Substitutions in a nanobody against acyl carrier protein

The target is acyl carrier protein from Bacillota: MDLIFNKLKKILAEVIYADPEDITPETELAPDWGIDAISTAKLIIECENHFKITIHDEDVHTFKTLKNLADYIEEKKSVD

The starting nanobody, numbered sequentially like the target, is: QVQLQESGGGLVQAGGSLRLSCAVSGSNFRILLMDWYRQAPGKQRELVASLFFGVTITYADSVKGRFTITRDNAKNTVYLQMNSLKPEDTAVYYCHALVRPNSDTPPIEEYWGQGTQVTVSS

In silico complex, binder last:
Amino acid sequence: MDLIFNKLKKILAEVIYADPEDITPETELAPDWGIDAISTAKLIIECENHFKITIHDEDVHTFKTLKNLADYIEEKKSVD
Amino acid sequence: QVQLQESGGGLVQAGGSLRLSCAVSGSNFRILLMDWYRQAPGKQRELVASLFFGVTITYADSVKGRFTITRDNAKNTVYLQMNSLKPEDTAVYYCHALVRPNSDTPPIEEYWGQGTQVTVSS
């Protein structure tokens, strides 16, 4: 869990050109005009590539925060 | 190669309605984002409506309650239903898509349509 979040933090920081130390589990994801929708899409695709999982389009609405995405990835890795 | 084709623009009186379409053609891709933008003369291009991964919808405040974005999954086509149109809605409307080609490690690709003119007369 901590390893997944630390990786997500680094990926997101690189995508949005931010300091990883400024990213928290409560960091909000697009498309609510917070983090830009293109950046959130990049984050999702990089997560599929890095963790070797499939993120289903219909589940994307549950990714309101970075923690929500981290929890999803942990669940997918434990089953797959 | 992916291509976007907008249609449905035109001239309409204030209070009227139009329905824009954006058809995505091509093969072997996954659509991550489909948006509508608009640009009025002398203004910056602005986001109007966004459909993220086919499930999450966002609207600009200026169009909430009047515009509706929908998708026909079978046709890879997105629609913008524009009701209660105002002269301020006059602009060129652009379809925008973010896609992932179907390959081992594809980059995300960004495509724009050529635009369709919407003119709302007072």

All structures and binding outcomes described here are computed predictions rather than measurements.

The first mutant carries F53L in the nanobody's CDR2, where phenylalanine lies against target A41, I44, D57 and V60. It is predicted to bind much more weakly than the starting design. No reliable pose emerges, but leucine may be too small to replace the flat ring on this largely nonpolar patch.

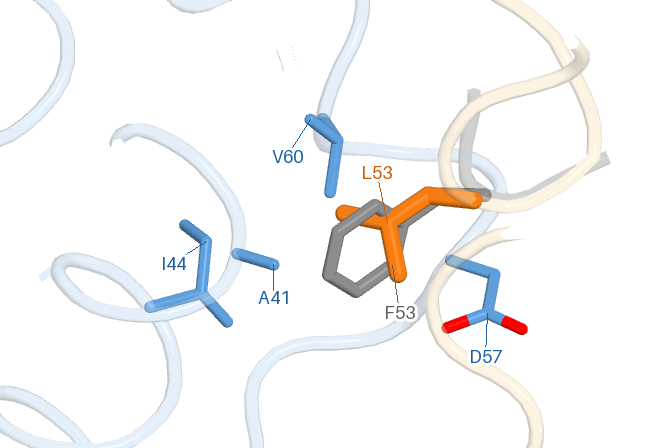
F53L, with the old side chain in gray, the new one in orange, and target A41, I44, D57 and V60 in blue. Each close-up shows one of several predicted models, with close polar atoms joined by dashes; the discussion ignores those that don't recur across predictions.

F53Y adds a hydroxyl to the ring on that same patch. Predicted affinity decreases. The mutant's placement is uncertain, though the cost of burying a polar group is a plausible cause.

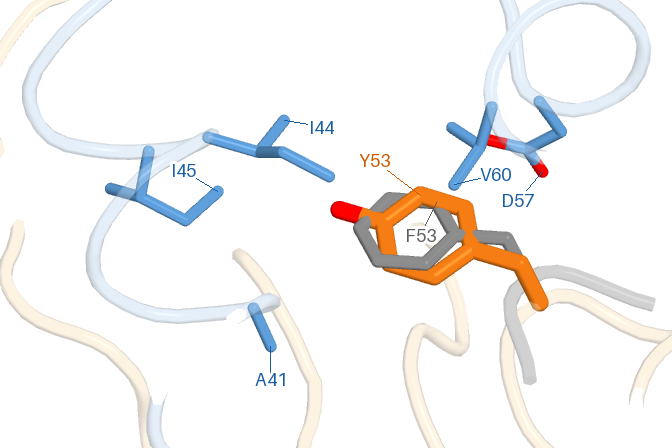
F53Y with target A41, I44, I45, D57 and V60.

In CDR1, L32Y and L33M replace a leucine touching target A41 and I45 and another touching target A37. The predicted effect is negative. Without a dependable pose, the loss cannot be traced to a contact or to either substitution.

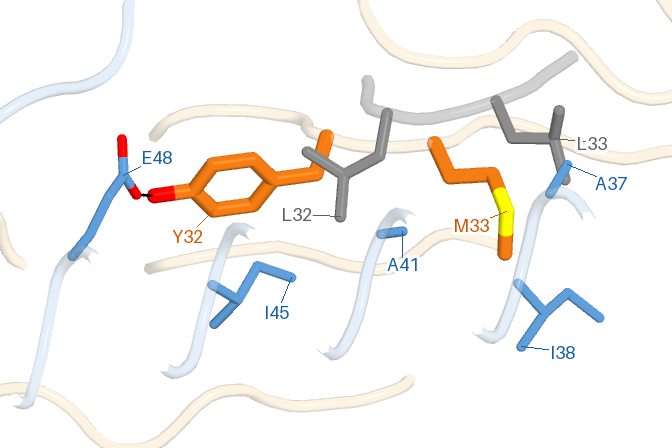
L32Y and L33M beside target A37, I38, A41, I45 and E48.

Next come T56G, T58N and I108L. Both CDR2 threonines graze the target near P31, while I108 in CDR3 rests on target K42 and I45. The set is predicted to destabilize the complex severely. Its geometry is unresolved, leaving the cause open.

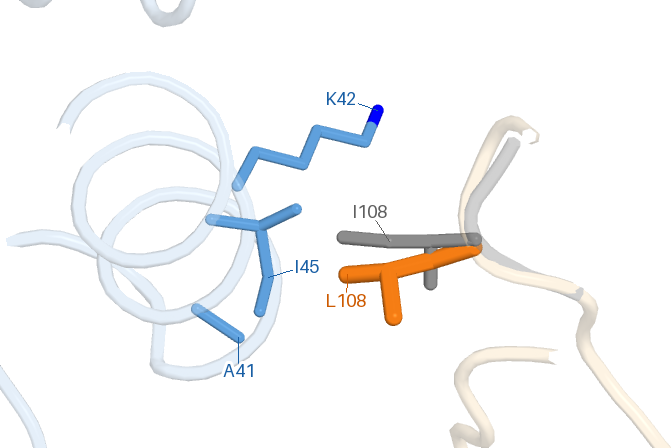
I108L, laid onto the earlier design's pose, with target A41, K42 and I45.

M34V in CDR1 and P107E in CDR3 alter residues with no lasting target contact. Predicted affinity increases, and this mutant becomes the current lead. Neither new residue engages the target, but nanobody P106 now meets target N49, which loses its hydrogen bond to nanobody R100. The benefit is probably indirect, perhaps through loop shape.

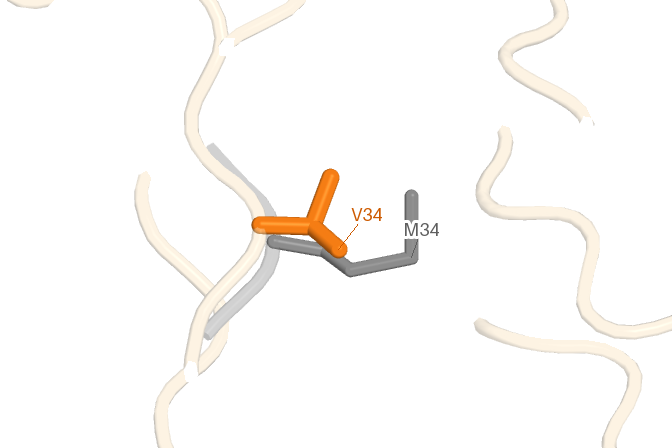
M34V, with no target residue close enough to draw.

P106G and I108S change the CDR3 proline on target N49 and the isoleucine on target K42 and I45. The pair is predicted to bind more weakly than the current lead. The G106 backbone and nanobody R100 both hydrogen-bond to N49, while S108 only brushes K42. These polar contacts apparently fail to repay the lost packing, and glycine may also loosen the loop.

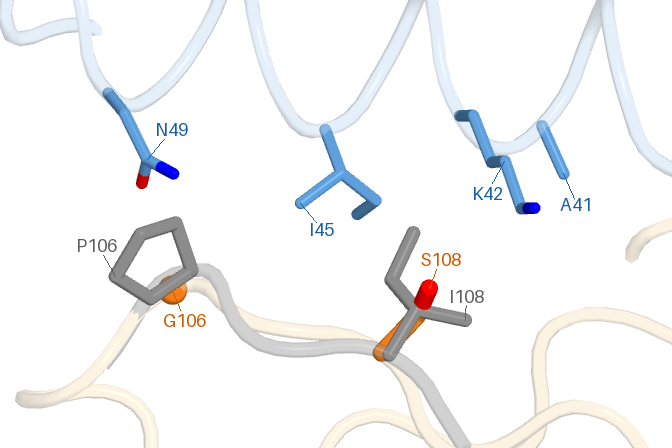
P106G and I108S with target A41, K42, I45 and N49.

L33F and F53I replace a leucine now skimming target A37 and I38 and the ring on the patch around target I44. Predicted affinity decreases sharply. No trustworthy pose is available, but the result echoes F53L, which also puts an aliphatic side chain in place of the ring.

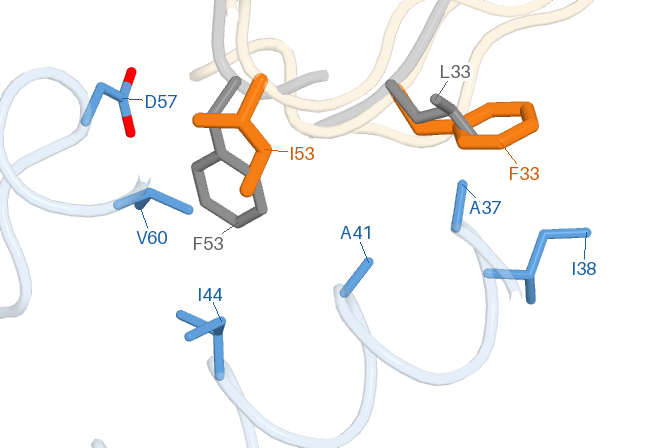
F53I and L33F with target A37, I38, A41, I44, D57 and V60.

R100Q changes a CDR3 arginine that leans on target I45 and forms a salt bridge with target E48. The mutant is predicted to bind more tightly and becomes the current lead. Glutamine keeps the I45 contact without the salt bridge. Since nanobody R30 pairs with E48 in the starting design too, a second arginine may add less than it costs to desolvate and immobilize.

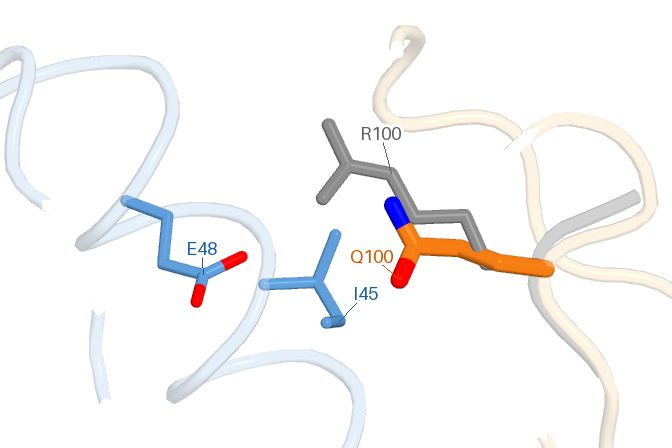
R100Q beside target I45 and E48.

I31K, F53L and T56W are made together. Nanobody I31 and T56 lightly touch target D57 and H61, respectively, and F53 covers its usual patch. The combination is predicted to be highly damaging. The new contacts are uncertain, but F53L is costly alone and could account for much of the loss.

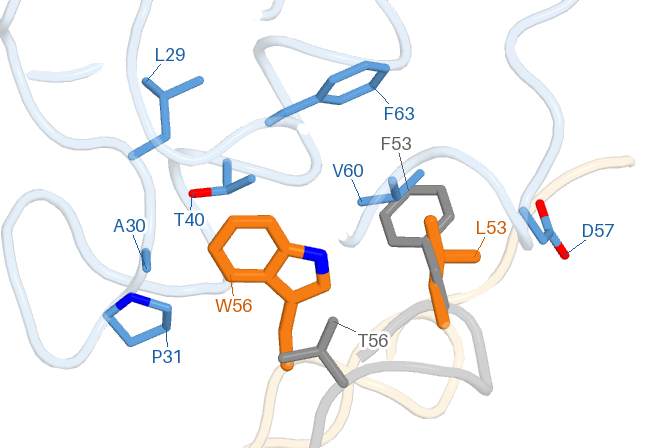
F53L and T56W among target residues including P31, T40, D57 and V60.

L33F now appears alone, enlarging the CDR1 leucine that sits on target A37. It is predicted to destabilize the complex. Phenylalanine reaches target I38 as well as A37, so the contacts do not explain the decline; the ring may simply fit awkwardly.

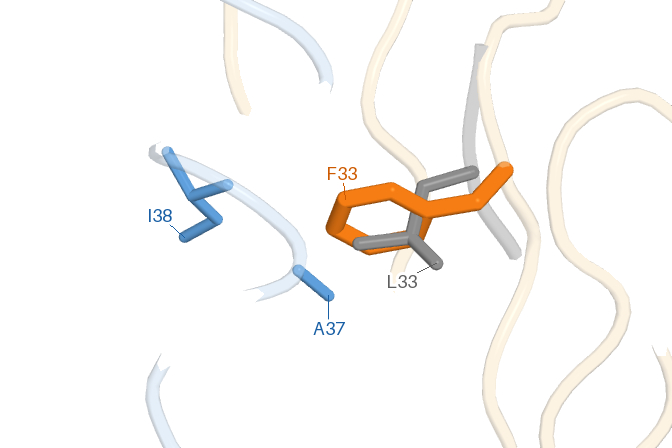
L33F next to target A37 and I38.

F53Y and I108V modify the ring on the target's I44 patch and shorten the side chain on target K42 and I45. Predicted affinity decreases. Y53 keeps the phenylalanine's partners, whereas V108 retains only I45. Both the hydroxyl, already unfavorable alone, and the reduced packing could contribute.

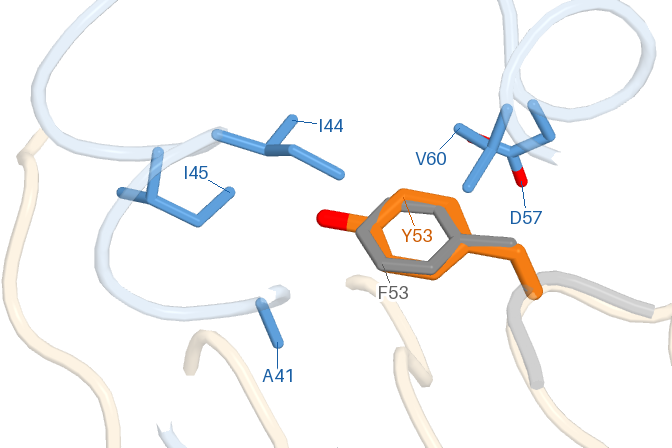
F53Y against target A41, I44, I45, D57 and V60.

The next mutant combines F52Y, F53N and Q100V. Nanobody F52 contacts target A37, T40, A41, I44 and V60, sharing a surface with F53, and Q100 contacts target I45. The predicted effect is strongly negative. No convincing pose results; making both CDR2 positions more polar probably suits this surface poorly, although no substitution is isolated.

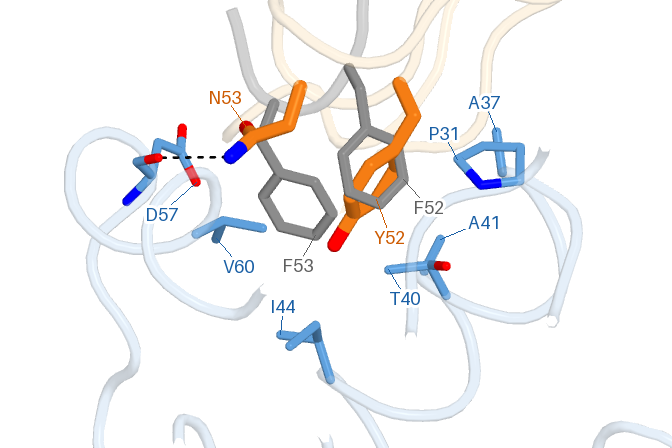
F52Y and F53N with target P31, A37, T40, A41, I44, D57 and V60.

T56V, P101V and I108S replace a threonine grazing target H61, a CDR3 proline with no persistent contact, and the isoleucine on target K42 and I45. The set is predicted to be advantageous, and all three enter the current lead. V56 packs against target P31 and H61, V101 makes no stable contact, and S108 only skims the isoleucine's partners, while nanobody P106 gains target I45 and E46. Swapping a hydroxyl for a methyl at 56 may improve nonpolar packing. I108S earlier accompanies a loss alongside P106G, so serine may be acceptable when that proline can take up the packing.

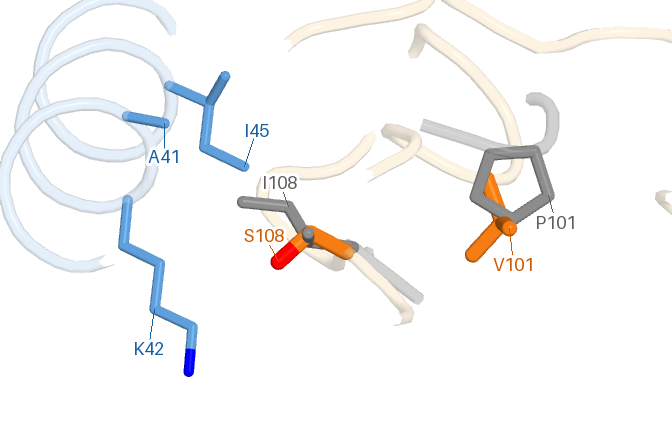
I108S and P101V with target A41, K42 and I45.

F52L trims the CDR2 ring that spans target A37, T40, A41, I44 and V60. It is predicted to be tolerated, with affinity essentially unchanged, and the current lead keeps F52. Leucine lets go of I44 and V60, but nanobody L33, V55 and V56 pick up target I38, H61 and V60, respectively, which may compensate.

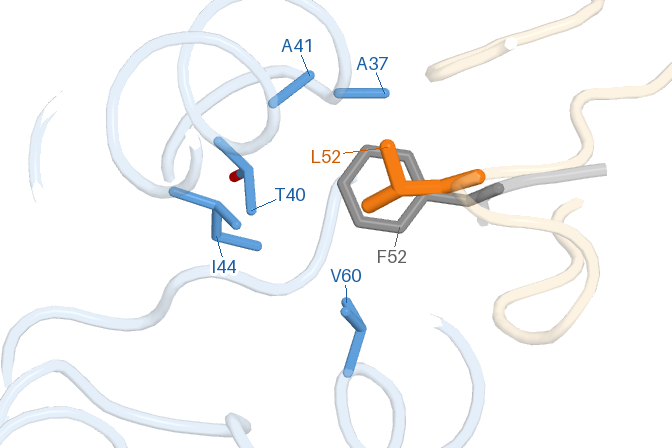
F52L with target A37, T40, A41, I44 and V60.

V55A, P106V and S108Q follow. Nanobody V55 lightly contacts target D57, E58, V60 and H61, P106 rests on target I45, E46 and N49, and S108 brushes target K42 and I45. The mutant is predicted to bind far more weakly. V106 keeps the proline's partners and Q108 meets K42, but A55 grazes only D57 and H61, and nanobody V56 loses target P31. Looser CDR2 packing or the loss of proline's rigidity could be responsible.

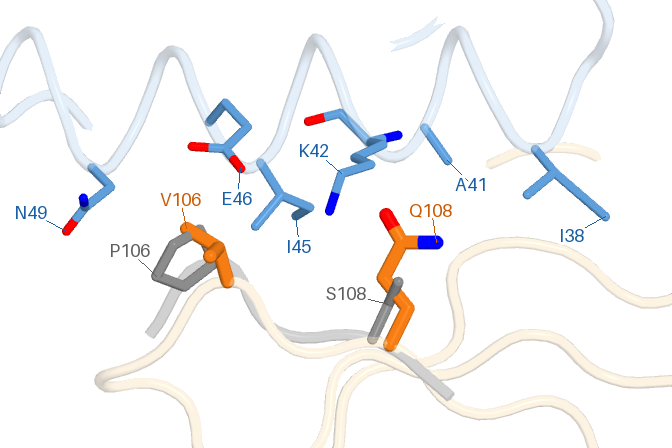
P106V and S108Q with target I38, A41, K42, I45, E46 and N49.

V55N and S108W revisit the valine near target V60 and the serine near target K42, both only lightly engaged. Predicted affinity decreases steeply. N55 hydrogen-bonds to the backbone of target D57 and W108 lies against target K42 and I45, so the contacts alone do not account for the loss. Like the previous mutant, this one removes V55 and enlarges residue 108, and either could be the problem.

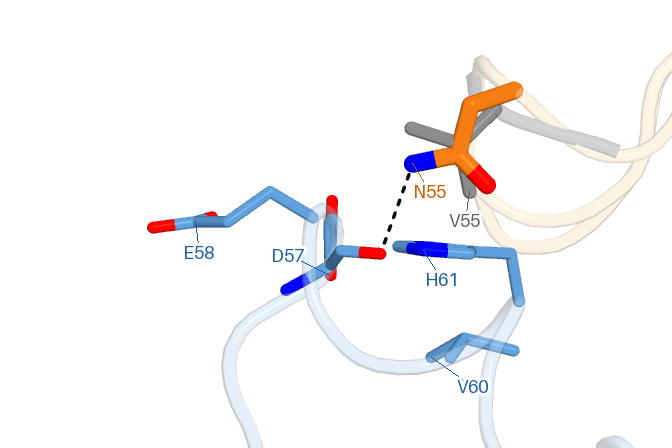
V55N beside target D57, E58, V60 and H61.

The best design overall carries M34V, T56V, R100Q, P101V, P107E and I108S. It is predicted to bind much more tightly than the starting nanobody, with moderate confidence in the modelled interface. Its sequence is: QVQLQESGGGLVQAGGSLRLSCAVSGSNFRILLVDWYRQAPGKQRELVASLFFGVVITYADSVKGRFTITRDNAKNTVYLQMNSLKPEDTAVYYCHALVQVNSDTPESEEYWGQGTQVTVSS

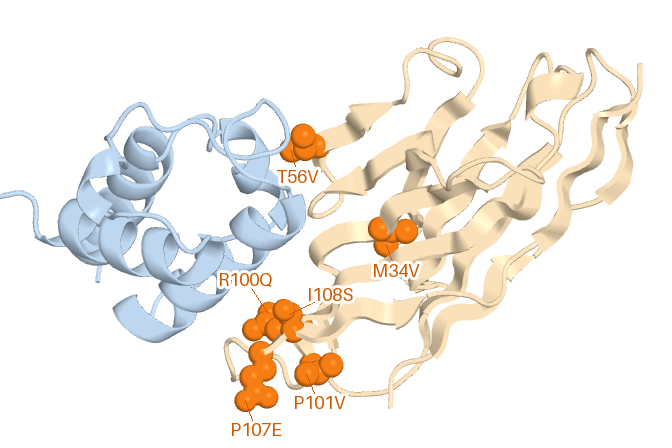
The final complex, with the target in pale blue, the nanobody in pale orange and the substituted side chains as orange spheres.

For this target, the predictions favor nonpolar packing along the helical surface, with positive charge beside it. Nanobody F53 is the clearest requirement, covering target A41, I44, D57 and V60. Its neighbor at 52 accepts phenylalanine or leucine, and nanobody L32, L33 and L98 extend the packing across target A37, I38, A41 and I45. Nanobody R30 forms salt bridges with target E48 and D57 and a hydrogen bond to the target I55 backbone, and framework R71 also pairs with D57, although neither arginine is varied.

At nanobody position 100, the predictions prefer glutamine to arginine. With less certainty, because the evidence comes from combined substitutions, they favor valines at 55 and 56, and proline at 106 alongside a small residue at 108. They argue against replacing F53, even with tyrosine, against enlarging L33, and against assuming that an extra contact or hydrogen bond makes a better binder.